The binder covered a face of tail completion protein gp17, from Bacillaceae, made of strands and their neighboring loops. This surface mixed exposed hydrophobic side chains with many acidic ones and several arginines, and the 91-residue minibinder lay across it. All structures and outcomes here were computed, with effects on binding inferred from models of the complex and no experimental measurement.

Target sequence: MDSLDMFYQALKADPYISEQVGPRIKYYEYPESGDVDKPYMVLEEIAPSEPGSYADGTWLTLSVFVHVEIWSPNRTTTRLLAEKVRDHIWDTFKIRQVGGLTEYDNEVFRDARRYQGSVYREDLDQL

Starting binder: MSKEEKKKARNRRFRKMSQATVAMDYILWLRKNRPGLSEDEIVKTASERKGVSEDEARMFYRLLAEGISIKEIMEGLKEEAGIEVIDVYFP

The two are predicted to dock like this:
């Protein structure tokens, strides 16, 4: 399972994120045919995931560096979604938010944050 | 300019900002995790993998190498594009 699939599955599992965003979590770009008047998310891998920490001829951890965008016409919804993503990703994987910002332009709020860390193999096996 | 044309222009601006941010993060990652790569190799790789031009990737590389933060670079790009920054999380 790659880092985007990890994020996607975890994010879809959160009830608030699923309620607000539904199926509108896309990789790399949001399609032009997609609904832009409702909240949507775009995930992108910044750097490839690589095995780390080896024991018994196998890896114990996988590195992760992922960019998460939230787009929404509502400031409060955008903030709550971003906070929920931050907290849920930490609770699920112990991956930290390492930076980001919220922007506004022409009736849309965009929150873009970067998440970086290592995931233990044991935590992946529980997905 | 129509409402739909304004939306498309906004989306293009945001897409460019996302490309820039991801490219700069990737450049820093390459410098740390692939220390044998030259500037030219990093610039070419970032341009190919992240969809920014080689000129943009080289500008980012050199600004980052001078110690200018991604935040500072993005603020300059956003001022040119007219995008309002509301909150910043970890400079």
């Amino acid at each position: 399972m790659d880092s985007l699939d990890m994020f996607y599955q975890a994010l879809k599992a959160d009830p608030y994120i699923s309620e607000q965003v539904g199926p509108r979590i896309k990789y790399y770009e949001y399609p032009e045919s997609g609904d832009v008047d409702k909240p949507y998310m775009v995930l992108e891998e910044i750097a490839p995931s690589e095995p780390g920490s080896y024991a018994d001829g196998t890896w114990l951890t996988l590195s992760v560096f992922v960019h998460v965008e939230i787009w929404s016409p509502n400031r409060t919804t955008t903030r709550l979604l971003a906070e929920k993503v931050r907290d849920h990703i930490w609770d699920t994987f112990k991956i930290r938010q390492v930076g980001g910002l919220t922007e506004y332009d022409n009736e849309v709020f965009r929150d873009a944050r970067r998440y970086q860390g290592s995931v233990y193999r044991e935590d992946l096996d529980q997905l | 300019m129509s409402k739909e044309e304004k939306k498309k222009a906004r989306n293009r601006r945001f897409r460019k900002m996302s490309q820039a941010t991801v490219a700069m993060d990737y450049i820093l990652w390459l410098r740390k995790n692939r220390p044998g790569l030259s500037e030219d190799e990093i610039v070419k790789t970032a341009s190919e993998r992240k969809g920014v031009s080689e000129d943009e990737a080289r500008m980012f590389y050199r600004l980052l190498a001078e110690g200018i933060s991604i935040k500072e670079i993005m603020e300059g790009l956003k001022e040119e594009a007219g995008i309002e920054v509301i909150d910043v999380y970890f400079p």

The binder's first helix made most of the starting contacts. Its Arg10, Arg13 and Phe14 gathered around the target's Asp105, its Ser18 hydrogen-bonded to the target's Glu69 and Arg110, and its Val22, Asp25, Tyr26 and Trp29 covered the area around the target's Ile46 and Phe65. The binder's C-terminal tail ran alongside the target's Gly100 to Tyr104, pairing backbone to backbone. Each trial made swaps in the incumbent, the best binder so far, and was compared with it.

Trial 1 combined K50E, I86E and D87E, and was predicted to bind more weakly. The binder's Lys50, in the second helix, had donated hydrogen bonds to the backbone of the target's Glu45 and Ile46. Glutamate could not do that, and it put negative charge near the target's Glu44. In the tail, Glu86 kept its backbone bond but lost isoleucine's packing, while Glu87 traded its backbone bond for contact with the target's Leu101. Repulsion was a plausible cause, though no swap was isolated.

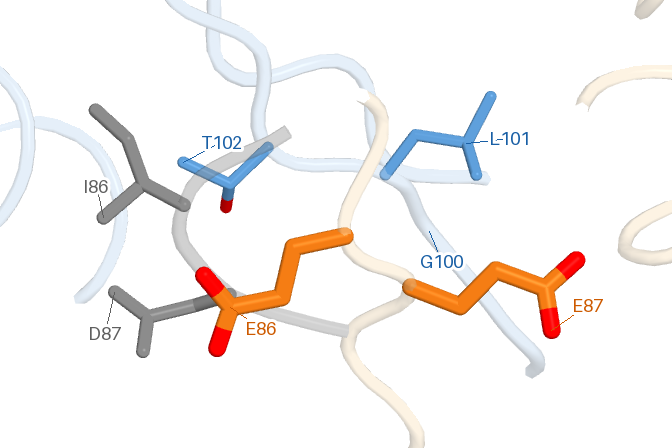
I86E and D87E near the target's Gly100, Leu101 and Thr102, with the old binder laid onto the new pose, old side chains gray, new ones orange and target residues blue. The close-ups each come from a single predicted structure, whose polar contacts are dashed; the description keeps to bonds found in a majority of the models.

In trial 2, R34K, K50R and Y89T together underperformed in silico. The first two preserved charge: the binder's Lys34 still paired with the target's Glu50, and its Arg50 still reached the backbone of the target's Ile46, though not Glu45. Thr89 kept the tail's backbone bond but lost tyrosine's hydrogen bonds to the target's Thr102 and Arg113, along with much of its packing. These losses may have added up.

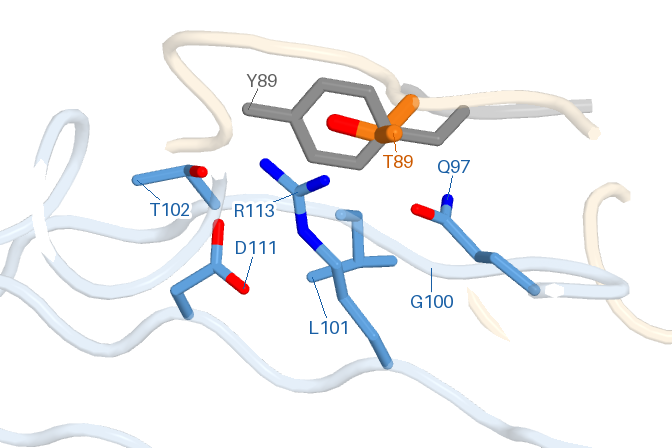
Y89T among the target's Gly100, Leu101, Thr102 and Arg113.

Trial 3, with K7E, D25L and K50W, was predicted to be severely damaging. The variant could not be placed reliably on the target, so its contacts were unknown. The swaps removed the binder's Asp25 salt bridge to the target's Arg114 and took away two lysines facing an acidic surface, but blame could not be assigned among them.

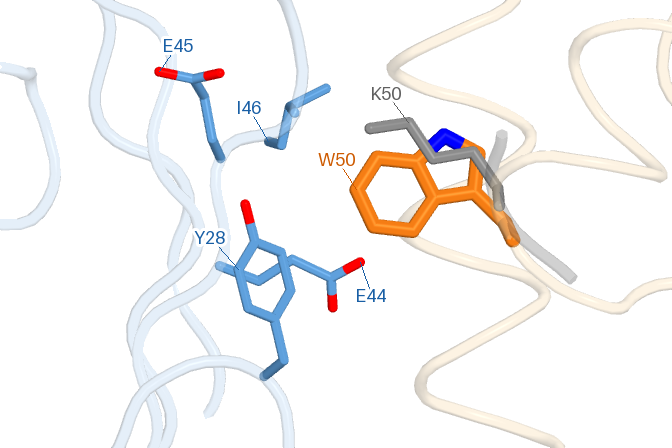
K50W near the target's Tyr28, Glu44, Glu45 and Ile46, with the variant laid onto the earlier design's pose.

The swaps K6R, F14Y and R34W of trial 4 were expected to hurt. Here too the modelled arrangement was uncertain. The binder's Phe14 had rested against the target's Trp71, Glu103, Asp105 and Arg110, where an added hydroxyl might have been hard to fit, and tryptophan could not replace Arg34's salt bridge to the target's Glu50. Both explanations remained conjecture.

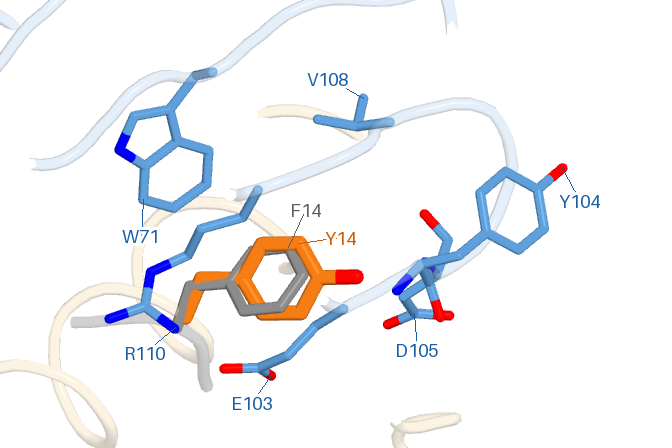
F14Y among the target's Trp71, Glu103, Asp105 and Arg110.

Trial 5 made the single swap D25S, which was predicted to bind far more tightly and became the incumbent. The binder's Asp25 had formed a salt bridge with the target's Arg114 while pressed against the target's Ile46 and Phe65. Serine kept both hydrophobic neighbors and hydrogen-bonded to the arginine. Stripping water from a carboxylate in such a nonpolar spot probably cost more than the salt bridge returned, whereas a small neutral hydroxyl satisfied the arginine cheaply.

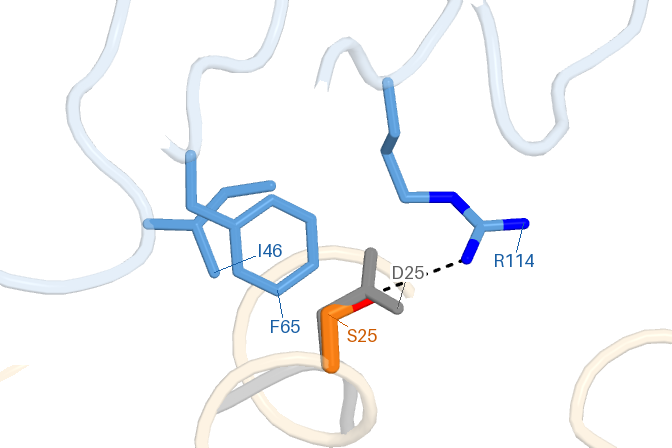
D25S beside the target's Ile46, Phe65 and Arg114.

I86S, in trial 6, was predicted to be tolerated, with no real change, and was not kept. The binder's Ile86 had lain against the target's Thr102, Tyr104 and Phe109. Serine made no lasting contact, and the tail's backbone bonds to the target disappeared, while the binder's Met74 picked up the target's Leu101. The tail's pairing apparently contributed less than its orderly look suggested.

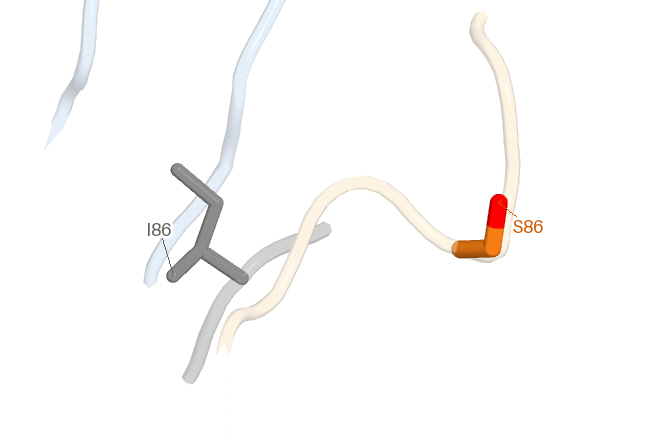
I86S, with the old binder laid onto the new pose and no target residue near enough to be drawn.

Trial 7 tried E84Q, which came out level by the score and left the incumbent in place. This binder loop residue bonded to the target's Tyr104 through its backbone both before and after. Such a bond needs no particular side chain, which likely explained why the charge made little difference.

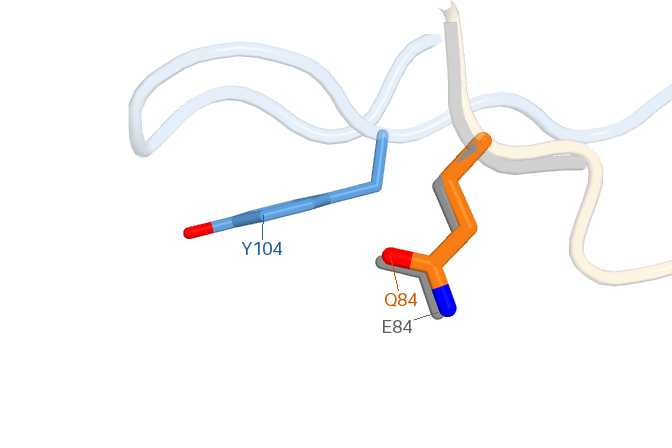
E84Q next to the target's Tyr104.

R10D, alone in trial 8, was expected to hurt badly. The binder's Arg10 had stretched over the target's Asp105, Asn106 and Val108 and hydrogen-bonded to the Asn106 backbone. Aspartate still bonded to that asparagine, but covered less surface and set its negative charge beside the target's Asp105. This acidic corner seemed to call for a long, positive side chain, and a new salt bridge from the binder's Lys7 to the target's Asp37 did not compensate.

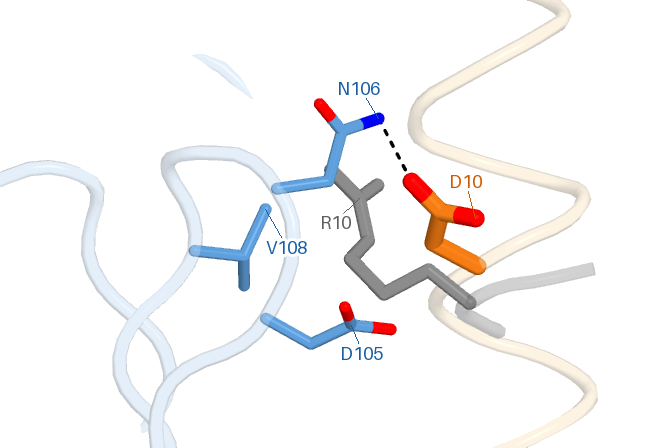
R10D beside the target's Asp105, Asn106 and Val108.

Trial 9 brought together L28Q, I86S and V88T; the set was predicted to be advantageous, and all three entered the incumbent. The binder's position 28 had no steady contact with the target as either residue, and position 88 only grazed it. Ser86 again let go, and the tail's backbone bonds were lost as in trial 6. These contacts did not explain the gain. Since I86S alone had been neutral, one or both of the other swaps presumably mattered.

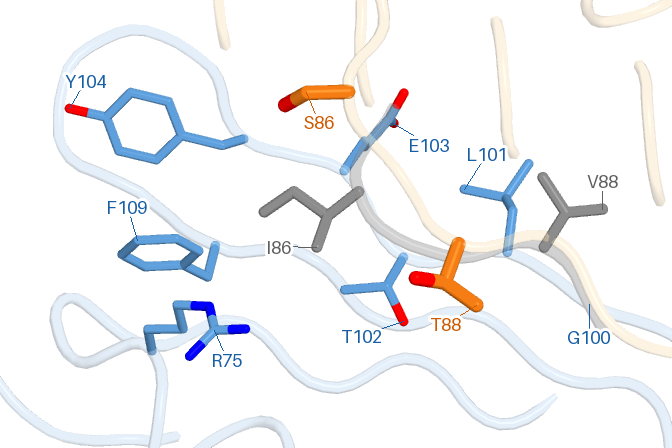
I86S and V88T with the target's Gly100 to Tyr104 and Phe109.

In trial 10, S25D, G76I and D87F proved far inferior by the score. The binder's Asp25 regained its salt bridge to the target's Arg114 but lost touch with the target's Ile46. Its Ile76 stayed clear of the target, and its Phe87 gained packing on the target's Leu101 and Glu103. Given trial 5, the returning carboxylate was the likeliest cause.

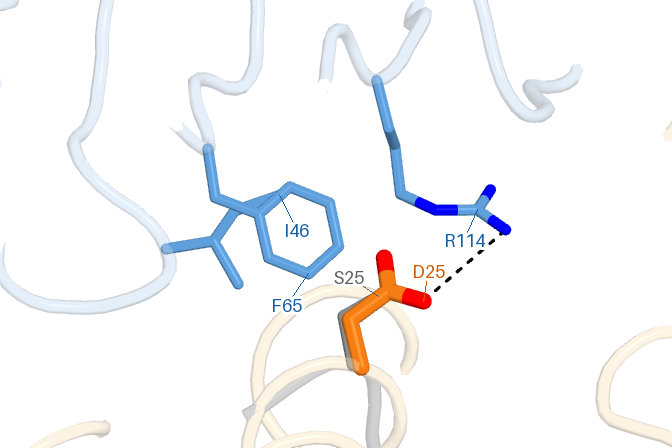
S25D beside the target's Ile46, Phe65 and Arg114.

Trial 11 joined K6Y, N11S and F90L, and was predicted to bind much more weakly. In the incumbent, the binder's Phe90 lay against the target's Gln97, Gly100, Leu101 and Arg113; leucine held none of them. The shorter Ser11 also drew back from the target's Trp71. Tyr6 added a hydrogen bond to the target's Asp105, but the lost packing apparently outweighed it.

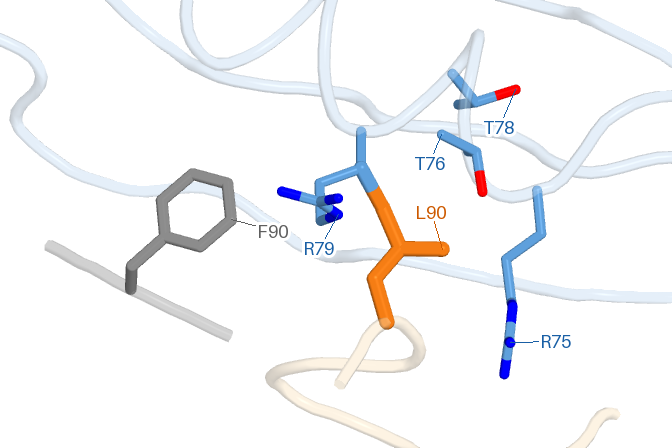
F90L with the target's Arg75, Thr76, Thr78 and Arg79, the old binder laid onto the new pose.

K6R, Y26M and F90M, the swaps of trial 12, underperformed heavily in silico. The binder's Arg6 stayed at the fringe, as lysine had. Its Met26 only brushed the target's Ile46, where tyrosine had covered both Ile46 and Ala47, and its Met90 kept just a faint contact with the target's Gln97. Flexible chains seemed poor substitutes for flat rings, although the two losses could not be separated.

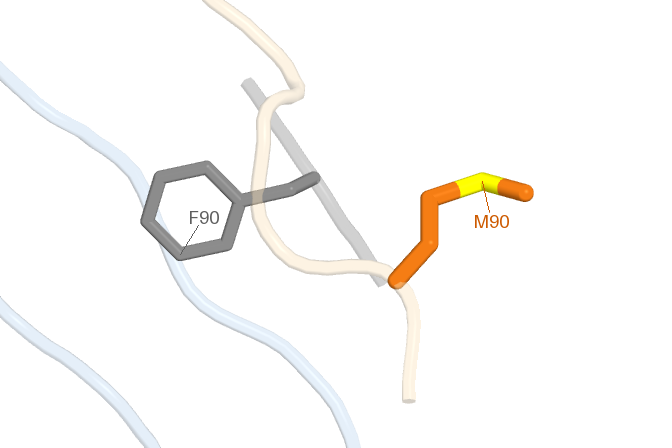
F90M, with the old binder laid onto the new pose and no target residue within drawing range.

Trial 13 tested T21G, which was predicted to be highly damaging. The binder's Thr21 had packed against the target's Arg114, and glycine hardly reached it. Contacts made by the binder's Arg10, Ile70 and Lys78 fell away too. Glycine may have both left a gap and loosened the helix that carried most of the interface.

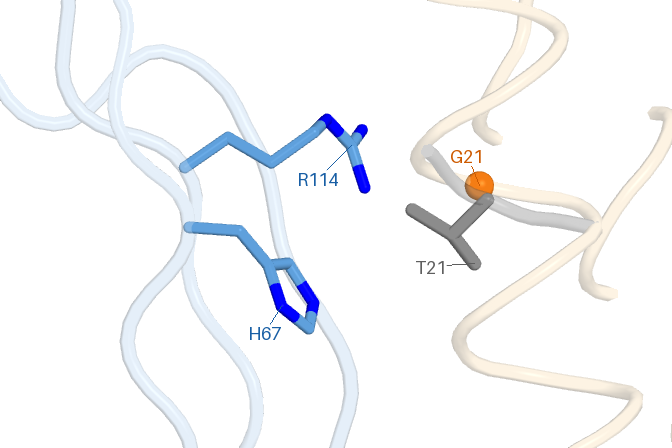
T21G near the target's His67 and Arg114.

With K7L, trial 14 was inferior by the score. The binder's Lys7 had only skimmed the target's Asn106, and leucine instead settled against the target's Val36. Meanwhile the binder's Arg10 lost its bond to the Asn106 backbone. That loss, or the removal of positive charge near an acidic region, may have cost more than the new packing and the new bonds from the binder's Arg15 supplied.

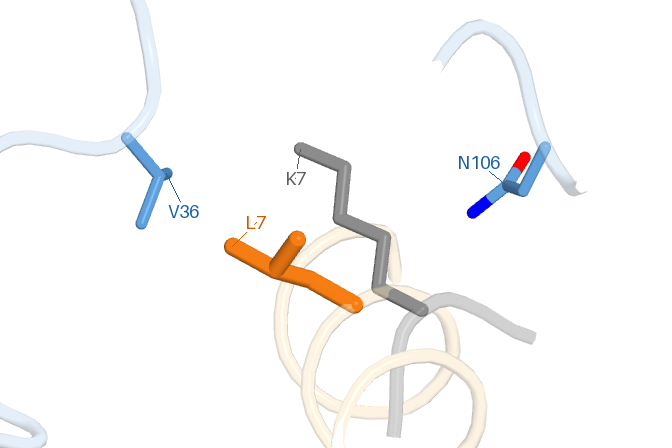
K7L with the target's Val36 and Asn106.

Trial 15 combined F14M, V22I and D87F, was expected neither to help nor to hurt, and was not adopted. The binder's Met14 kept all of phenylalanine's neighbors and added the target's Tyr104. Its Ile22 met the target's Glu44, Ile46 and His67 just as valine had, and its Phe87 touched the target's Glu103. Both helix sites appeared to accept a similar hydrophobic side chain, though offsetting effects were possible.

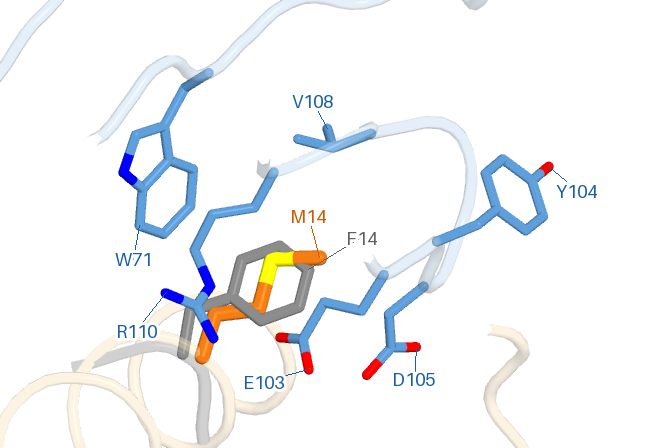
F14M among the target's Trp71, Glu103, Tyr104, Asp105, Val108 and Arg110.

I70T was predicted to be tolerated in trial 16, bringing no gain, and the incumbent stood. The binder's Ile70, in the fourth helix, had leaned on the target's Arg114, which threonine scarcely touched. This contact therefore seemed dispensable, and its loss was unlikely to explain the large drops in trials 10, 12 and 13.

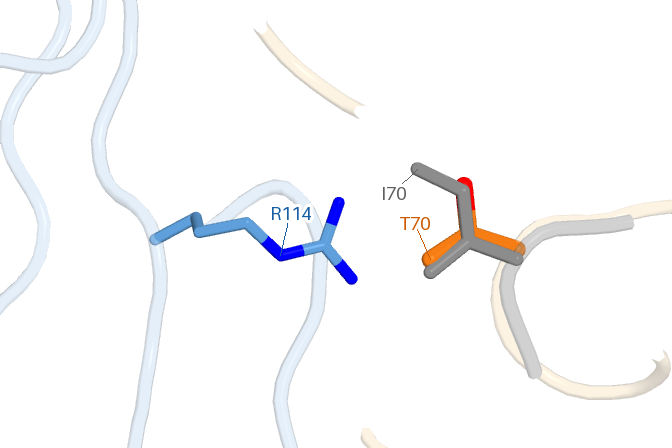
I70T next to the target's Arg114.

Trial 17, carrying N11S, M17A and S18Q, was expected to hurt. The binder's Ser18 had hydrogen-bonded to the target's Glu69 and Arg110; the longer glutamine bonded instead to the target's Glu44 and Tyr28 backbone. The binder's Ala17 gained a backbone bond to that arginine, but Ser11 left the target's Trp71. The binder's Thr21 and Ser25 also lost packing, suggesting that the helix sat differently, perhaps to make room for glutamine.

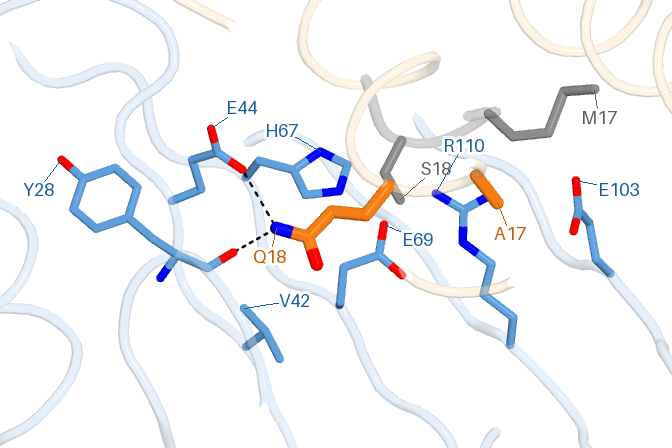
S18Q and M17A with the target's Tyr28, Glu44, Glu69 and Arg110.

In trial 18, R13Q, W29F and Y89L were predicted to bind far more weakly. The binder's Gln13 gave up arginine's salt bridge to the target's Asp105. Its Phe29 still lay on the target's Ala47 and Phe65 but no longer reached Pro48, while Leu89 made only glancing contacts where tyrosine had no steady ones. The two helix swaps seemed the more likely causes, without either being isolated.

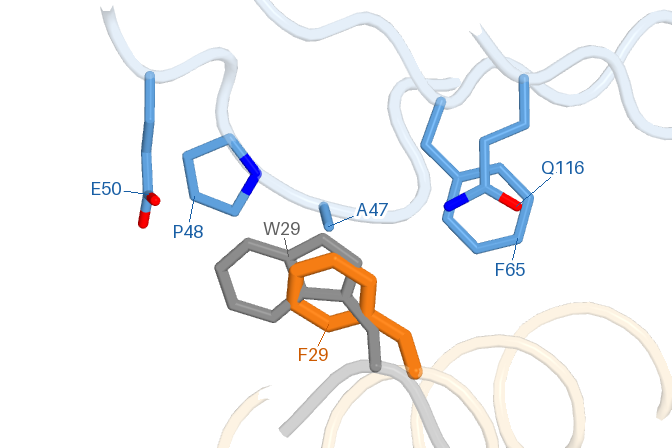
W29F with the target's Ala47, Pro48, Glu50 and Phe65.

The best design overall was that of trial 9, carrying D25S, L28Q, I86S and V88T. It far outperformed the start in silico, and its interface was modelled with confidence.

Final binder: MSKEEKKKARNRRFRKMSQATVAMSYIQWLRKNRPGLSEDEIVKTASERKGVSEDEARMFYRLLAEGISIKEIMEGLKEEAGIEVSDTYFP

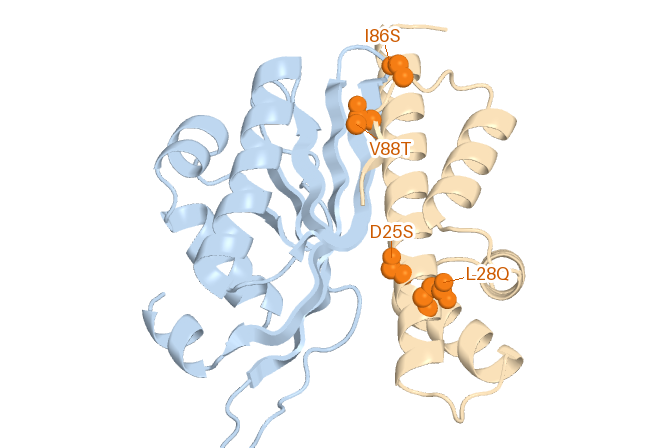
The whole final complex, with the target pale blue, the binder pale orange and the side chains that differ from the start as orange spheres.

The predictions favored a binder anchored by its first helix. Single swaps gave the firmest guidance: a small, neutral hydrogen bonder at binder position 25, between the target's Ile46, Phe65 and Arg114; threonine over glycine at 21; arginine over aspartate at 10, beside the target's Asp105; and lysine over leucine at 7.

Grouped swaps suggested, less firmly, keeping the binder's Arg13 and Lys50 near target acids, a short polar residue at 18, and hydrophobic side chains at 14 and 22. They also favored aromatic rings at 26 and 29, with tryptophan at the latter, over the target's Ile46 to Pro48, and phenylalanine at 90 against the target's Leu101 and Arg113. The binder's Ile70 and the tail's backbone pairing appeared optional. The changes to avoid were acids near the target's Asp105 or Glu44, glycine in the contact face of the helix, loss of those rings, and a carboxylate at binder position 25, even though it offered a salt bridge.